The starting design is a 118-residue nanobody, modelled with all three CDRs against the heme-degrading monooxygenase HmoA from Actinomycetes.

Target: MTVFVTVAAKVKPGSGPGFEEAFAKVSATVKGTPGHVSDRLLRDGSDADRFVLLGTWESEEKFRAWEDAPVHREMTVPFREFWAGPVERTIYHLAVDGADAPGAGR

Starting binder: QVQLVESGGGLVQPGGSLRLSCVDSRSSLDAYTMNWYRQAPGKERELVAALTASGKTKYADSVKGRFTISRDNAKNTVYLQMRDLKPEDTAVYYCNLRSPWDPGYDPWGQGTQVTVSS

In silico complex, binder last:
Amino acid sequence: MTVFVTVAAKVKPGSGPGFEEAFAKVSATVKGTPGHVSDRLLRDGSDADRFVLLGTWESEEKFRAWEDAPVHREMTVPFREFWAGPVERTIYHLAVDGADAPGAGR
Amino acid sequence: QVQLVESGGGLVQPGGSLRLSCVDSRSSLDAYTMNWYRQAPGKERELVAALTASGKTKYADSVKGRFTISRDNAKNTVYLQMRDLKPEDTAVYYCNLRSPWDPGYDPWGQGTQVTVSS
């Protein structure tokens, strides 16, 4: 079952552009990992130093296998210099698709 | 700053049981590797049990079959169930969390004393 994974954090003041470059490097290395579907980097509309990495994976099992693997630590090295606060990771499962809600489509 | 709080220690006779708890007042524990360490007087701190984010467990050989690490995400609590306690298990027990995303996130608790004596 497809899952959505967020990694949310504040980065060092003024380092947003550098963090965006780091994301591009990490994203390139993660492509091809078993179960990886896509990722996006989202910038908070109210705080230019807050970001959410949004990943889509084929299953929770495949995401967790990658997260626990030594290679994950190697792949994510480019992020390490940017963190300026807690790094929060959350796994989401689809509860309701708005396309299936009452009144959807009109 | 993160605060981990251990509890459940005490004085117990050999062969007895204790359940240690470690509470994190913050976010979901399933995003972390959770570790229990212990340190006896005059000895190095040693890993006792670990529970990875994916649910894999690891135990020191000296406690295998006697100790069980687990978590309750609803209560933000990690447990160490200790059975068949021996005098050699006497130590201060510490919990620790490790983030796979931030190596600088490495919080420790203050510890809870376990004393096993006849």
């Amino acid at each position: 079952m497809t899952v959505f994974v967020t990694v949310a954090a504040k980065v060092k003041p003024g380092s947003g552009p550098g963090f965006e470059e780091a994301f591009a490097k990490v994203s390139a290395t993660v492509k091809g990992t078993p179960g990886h579907v896509s990722d996006r980097l989202l910038r908070d509309g109210s705080d230019a130093d807050r970001f959410v990495l949004l990943g889509t994976w084929e299953s929770e099992e495949k995401f967790r296998a990658w997260e626990d693997a030594p290679v994950h630590r190697e792949m994510t090295v480019p992020f390490r210099e940017f963190w300026a606060g807690p790094v929060e990771r959350t796994i989401y499962h689809l509860a309701v698709d708005g396309a299936d809600a009452p009144g959807a489509g009109r | 700053q993160v605060q981990l709080v251990e509890s459940g220690g005490g004085l117990v006779q050999p062969g007895g049981s204790l359940r240690l708890s470690c509470v994190d007042s913050r976010s979901s524990l399933d995003a972390y590797t959770m570790n229990w360490y212990r340190q006896a007087p005059g000895k190095e701190r040693e890993l006792v049990a670990a529970l990875t984010a994916s649910g894999k467990t690891k135990y020191a050989d000296s406690v295998k079959g006697r100790f069980t690490i687990s978590r309750d995400n609803a209560k933000n609590t990690v447990y160490l169930q200790m059975r068949d306690l021996k005098p050699e298990d006497t130590a201060v027990y510490y919990c620790n969390l490790r983030s796979p995303w931030d190596p600088g996130y490495d919080p420790w608790g203050q510890g809870t004393q376990v004393t096993v004596s006849s």

All structures and effects here are a structural model's predictions, plausible but untested. Numbering is sequential along each chain, with no antibody scheme.

In CDR3, W101 sits among target V7, F63, W66, H72, T76, F79, V87 and R89. CDR2 meets the target helix carrying R64 and D68, while D30 in CDR1 pairs with target R64 and R89. Each mutant is built on the running best, initially this design.

The first mutant combines A53G and P103R. The alanine's backbone hydrogen-bonds to target R64, and the proline rests against target R80. Predicted binding gets much worse, with no reliable placement of the binder. An arginine beside target R80 may be repelled, and both substitutions could loosen their loops.

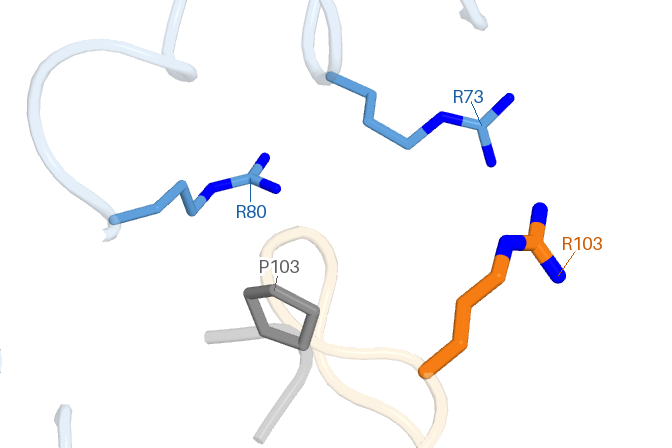
P103R overlaid on the earlier pose near target R73 and R80, with the old side chain gray, the new one orange and target residues blue. In every panel, a dashed line is a polar contact in that particular model; the text counts only contacts that most of the models share.

D30N and Y32D change the aspartate that salt-bridges to target R64 and R89 and a tyrosine that grazes target V87. Compared with the running best, the pair is predicted to reduce affinity sharply. No dependable pose emerges, so it is only a guess that the negative charge is poorly placed at 32, or that the tyrosine supports the loop.

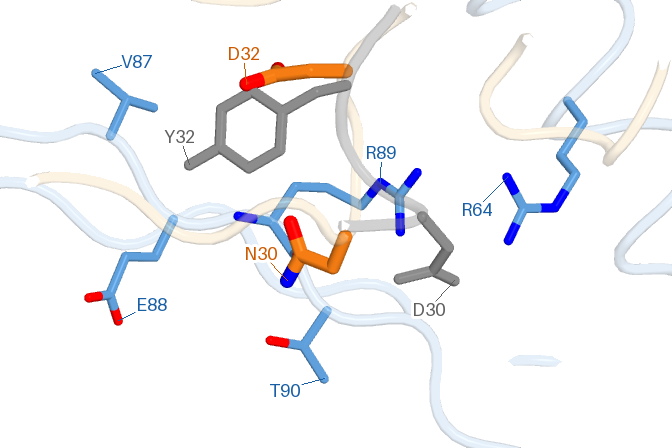
D30N and Y32D beside target R64, V87 and R89.

Next come A53H, W101D and D102W. A53 bonds to target R64, W101 fills its largely hydrophobic pocket, and D102 lies against target W83 and V87. With these installed, the nanobody is expected to be a far inferior binder. Its position is unresolved. Burying a carboxylate in place of an indole is the likeliest problem, though the other substitutions may contribute.

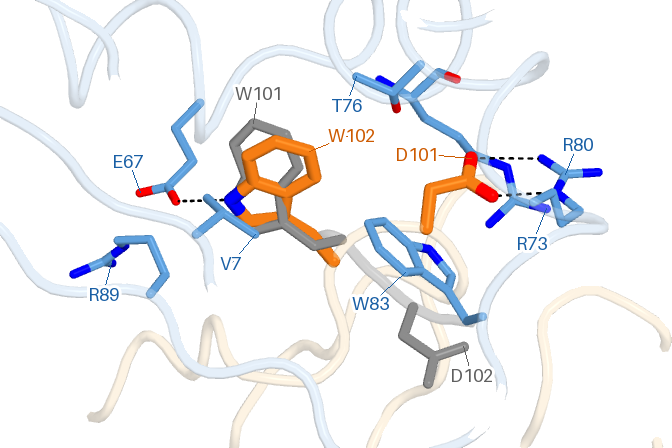
W101D and D102W among target V7, E67, T76, W83 and R89.

T52H and S54K replace hydroxyl residues that hydrogen-bond to target D68, with S54 also touching target R64. The computed effect on binding is strongly unfavorable, and no clear binding mode remains. The larger side chains probably cannot reproduce those close hydrogen bonds, and lysine may be repelled by target R64.

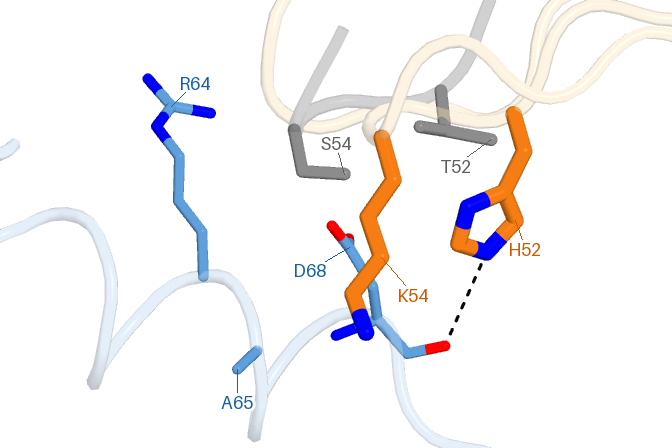
T52H and S54K near target R64, A65 and D68.

S27N alters a serine with no lasting target contact, and A53Y the alanine bonded to target R64. Together they are expected to lower affinity. The new contacts are uncertain, but an aromatic ring may fit poorly so near the helix.

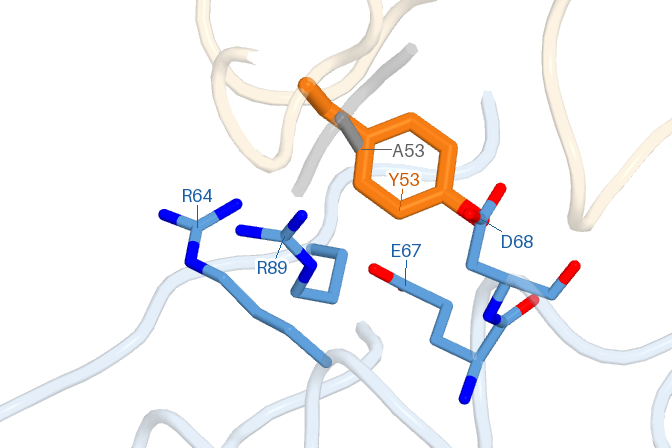
A53Y beside target R64, E67, D68 and R89.

As for S27D, A31L and A53V, where S27 is free of the target, A31 leans on target R89 and A53 bonds to target R64, the modelled binder ends up binding worse. It has no trustworthy pose. Crowding where the alanines sat is possible, but the substitutions cannot be separated.

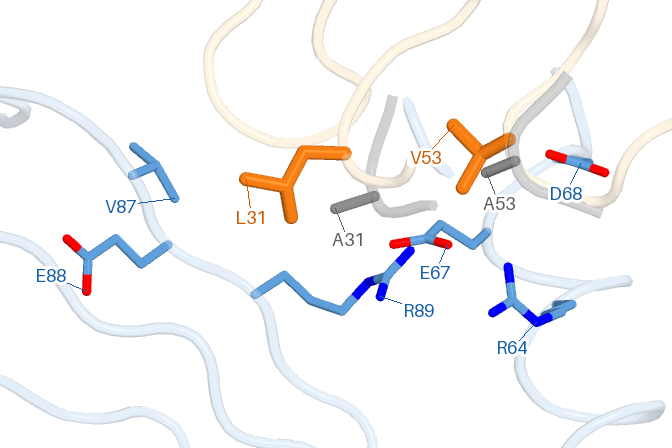
A31L and A53V near target R64, D68, V87 and R89.

S27G and P100G put glycine in place of that free serine and of the proline resting on target E67. Predicted binding gets worse. G27 still has no steady partner, while the backbones of G100 and binder S99 gain hydrogen bonds to target H72 and R73, respectively. Added loop flexibility may cost more than those bonds return.

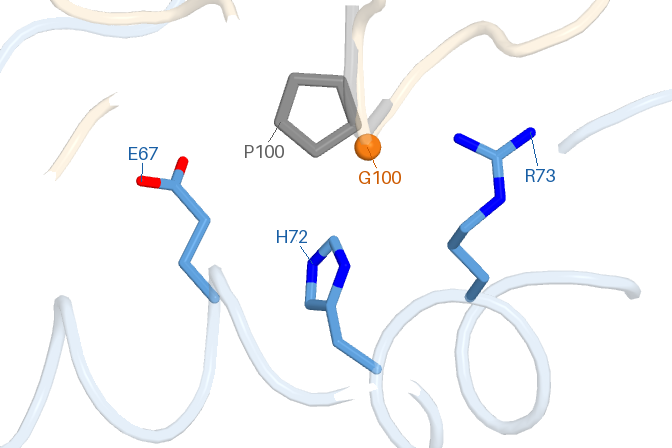
P100G beside target E67, H72 and R73.

A53Y returns with P100H, at positions that contact target R64 and E67, respectively. Against the running best, this mutant is predicted to reduce affinity. The binder cannot be placed with certainty, perhaps because both substitutions push rings toward the same helix.

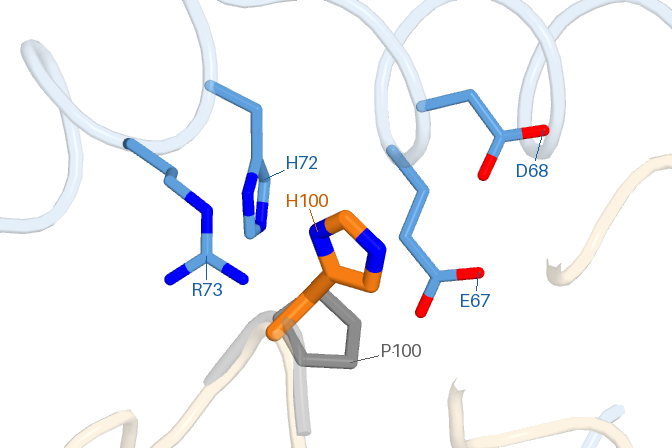
P100H near target E67, D68, H72 and R73.

D30G removes the side chain that salt-bridges to target R64 and R89, and A53L enlarges the alanine bonded to target R64. With both installed, the nanobody is expected to be a roughly equivalent binder, and the running best stays. G30 keeps the backbone bonds to both arginines. L53 packs against target E67 and D68 and adds a backbone bond to the latter, which may offset the lost salt bridges. Position 53 evidently has room for some larger side chains.

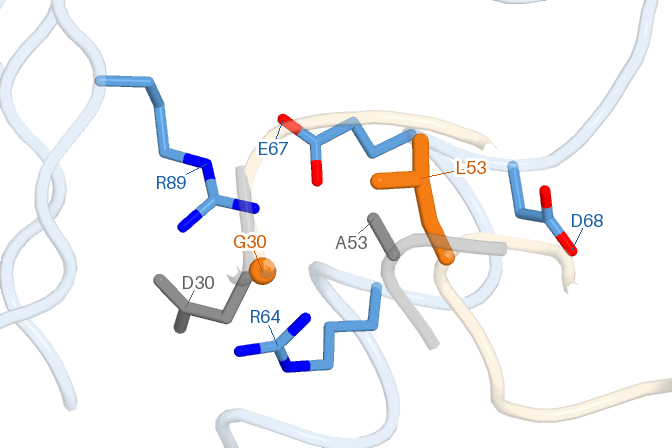
D30G and A53L beside target R64, E67, D68 and R89.

A31W, A53W and P100S change residues that contact target R89, R64 and E67, in that order. The computed effect is heavily unfavorable, with no convincing pose. Two indoles may be too much for sites that held methyl groups, and serine gives up proline's rigidity.

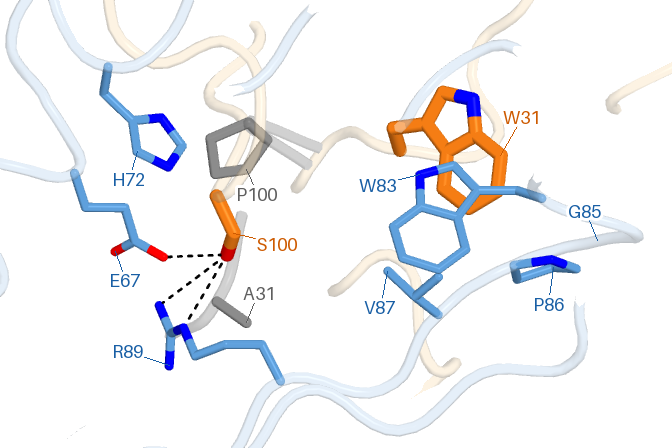
A31W and P100S among target E67, H72, W83, V87 and R89.

S54D replaces the serine touching target R64 and bonded to target D68, while D102N neutralizes the residue against target W83 and V87. The pair is expected to lower affinity. N102 keeps that packing and adds a bond to the backbone of target G85. However, D54 loses steady contact and binder T52 lets go of target D68, which suggests repulsion between the carboxylates.

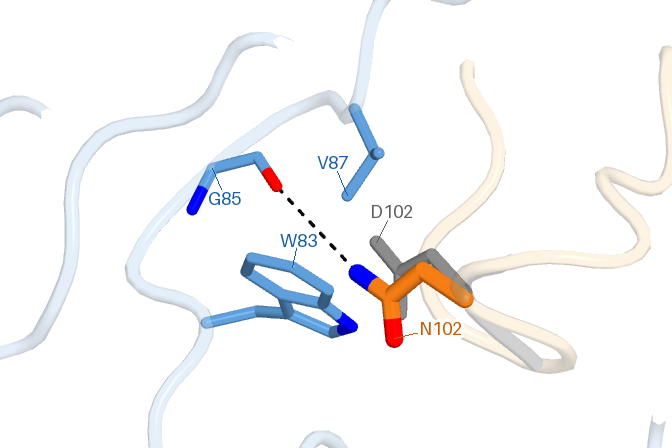
D102N beside target W83, G85 and V87.

As for T52E and D102L, which replace a hydrogen-bond partner of target D68 and the aspartate against target W83 and V87, modelled binding ends up far worse. No pose is reliable enough to show why, though an acid facing target D68 is again a reasonable suspect.

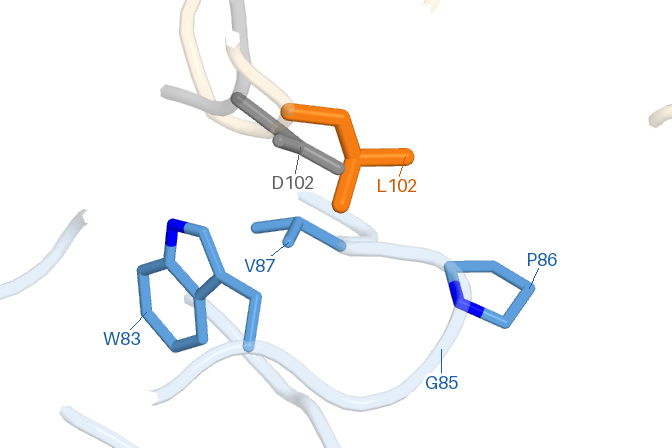
D102L overlaid on the earlier pose near target W83, G85, P86 and V87.

T52K, A53T and P100T alter residues that contact target D68, R64 and E67, respectively. Predicted binding gets better, and all three enter the running best. K52 lies against target D68, T53 hydrogen-bonds to target E67 and D68, and T100 both touches and hydrogen-bonds to target E67. Hydroxyl donors and a nearby positive charge plausibly suit this acidic patch, although the gain belongs to the set.

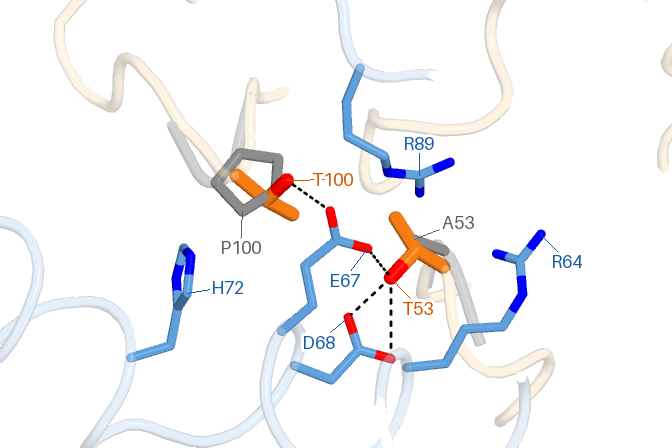
A53T and P100T near target R64, E67, D68 and H72.

T53R and T100P replace the threonines bonded to target E67, one of which, T53, also holds target R64 and D68. Compared with the running best, they are predicted to reduce affinity. R53 forms salt bridges with both acids and P100 retains its packing, but binder S54 loses its hold on target D68. The long arginine may reach its partners at the expense of a close CDR2 fit.

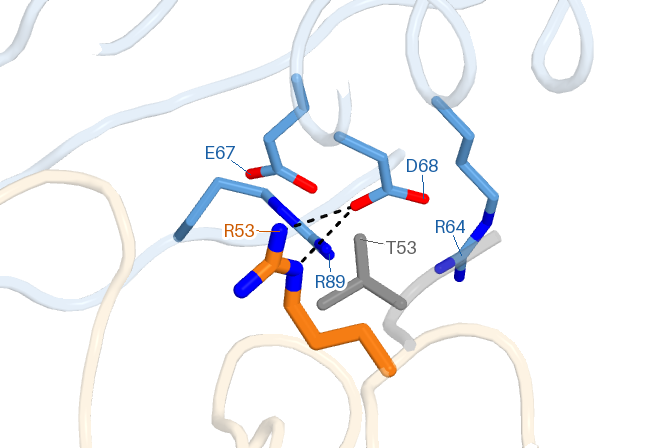
T53R beside target R64, E67, D68 and R89.

D30R reverses the charge paired with target R64 and R89, and D102A trims a residue touching target W83. With these installed, the nanobody is expected to be a much poorer binder. The salt bridges vanish and R30 sits near target R64, whereas A102 packs against target W83 and V87. Since glycine at 30 was tolerated alongside A53L, repulsion seems a better explanation than lost salt bridges alone.

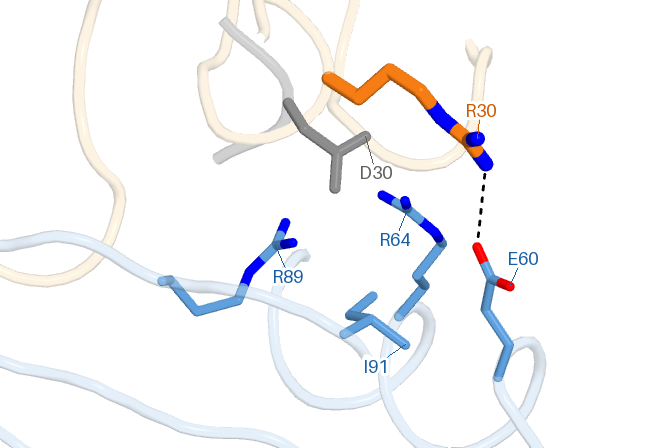
D30R among target E60, R64, R89 and I91.

T33I and S99D change two residues with no persistent target contact. The computed effect is favorable, and both are carried forward. I33 only brushes target D68 and D99 only brushes target V87, while binder T53 gains packing against target D68. These contacts hardly explain the gain, which may come from loop shape.

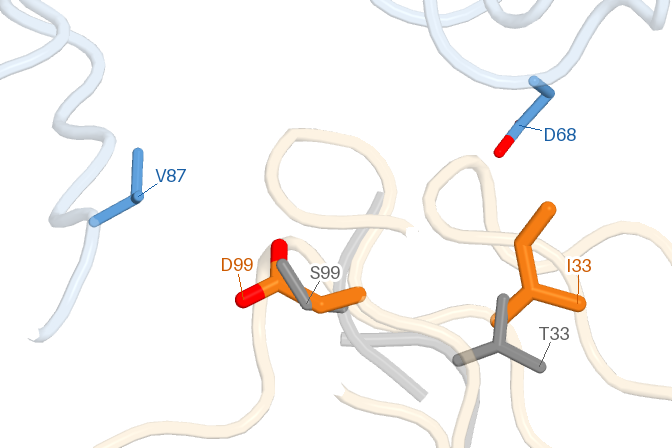
T33I and S99D near target D68 and V87.

S28N alters a serine without a steady partner, and D106S an aspartate that skims target R73. The pair is expected to raise affinity and joins the running best. N28 hydrogen-bonds to the backbone of target R89, S106 makes no lasting contact, and binder T100 loses its hydrogen bond to target E67. An extra CDR1 anchor is a plausible reason, but neither substitution is tested alone.

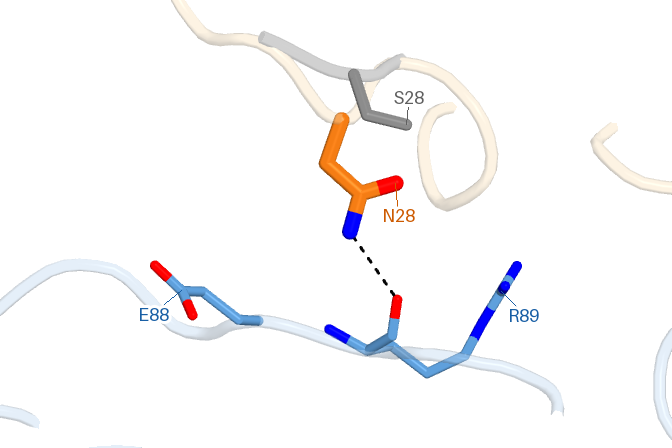
S28N beside target E88 and R89.

As for R98A and P103A, which remove a positive charge near target R73 and the proline against target R80, the modelled binder ends up binding worse, so neither is kept. A98 has no steady contact, and A103 still touches target R80. Relieving repulsion should help, so the arginine, the proline or both may be supporting CDR3's shape.

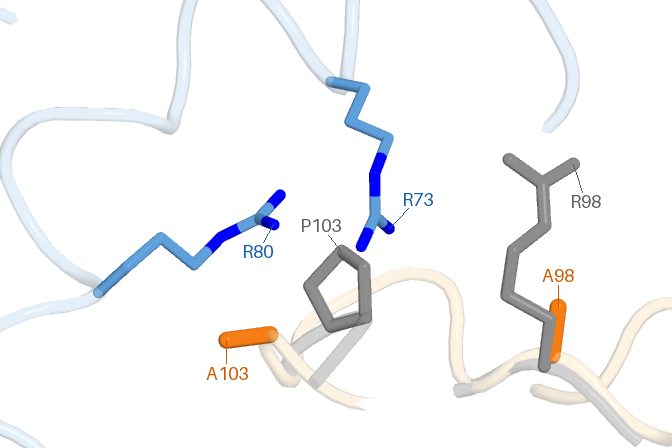
R98A and P103A near target R73 and R80.

The best design overall carries S28N, T33I, T52K, A53T, S99D, P100T and D106S, and is predicted to bind far better than the start.

Final binder: QVQLVESGGGLVQPGGSLRLSCVDSRSNLDAYIMNWYRQAPGKERELVAALKTSGKTKYADSVKGRFTISRDNAKNTVYLQMRDLKPEDTAVYYCNLRDTWDPGYSPWGQGTQVTVSS

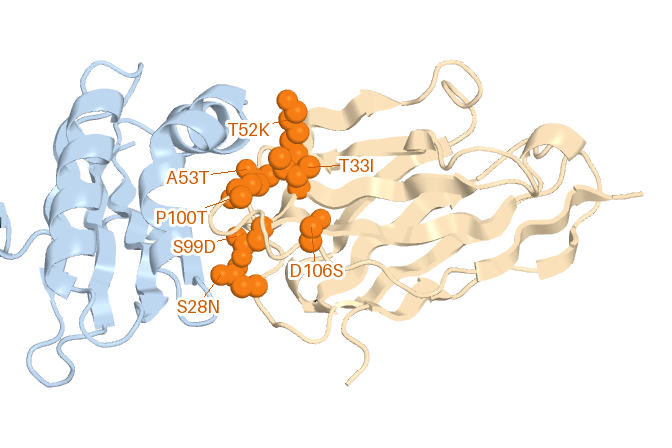
The whole final complex, with the target pale blue, the binder pale orange and side chains that differ from the start as orange spheres.

For this target, the predictions favor a tryptophan at binder 101 filling the hydrophobic pocket, flanked by T100 against target E67, D102 against target W83 and V87, and P103 against target R80. At the target's acidic E67 and D68, they favor binder K52 with small hydroxyl residues at 53 and 54. In CDR1, they favor an acid at 30 facing target R64 and R89, a small residue at 31, and an amide at 28 reaching the target backbone. Binder I33, D99 and S106 accompany gains without a clear contact role.

The predictions disfavor a positive charge at binder 30, acids at 52, 54 or 101, aromatic rings or arginine at 53, glycine at 100, and removing R98 and P103 together. Every mutant changes several residues, so these preferences are inferred from combinations.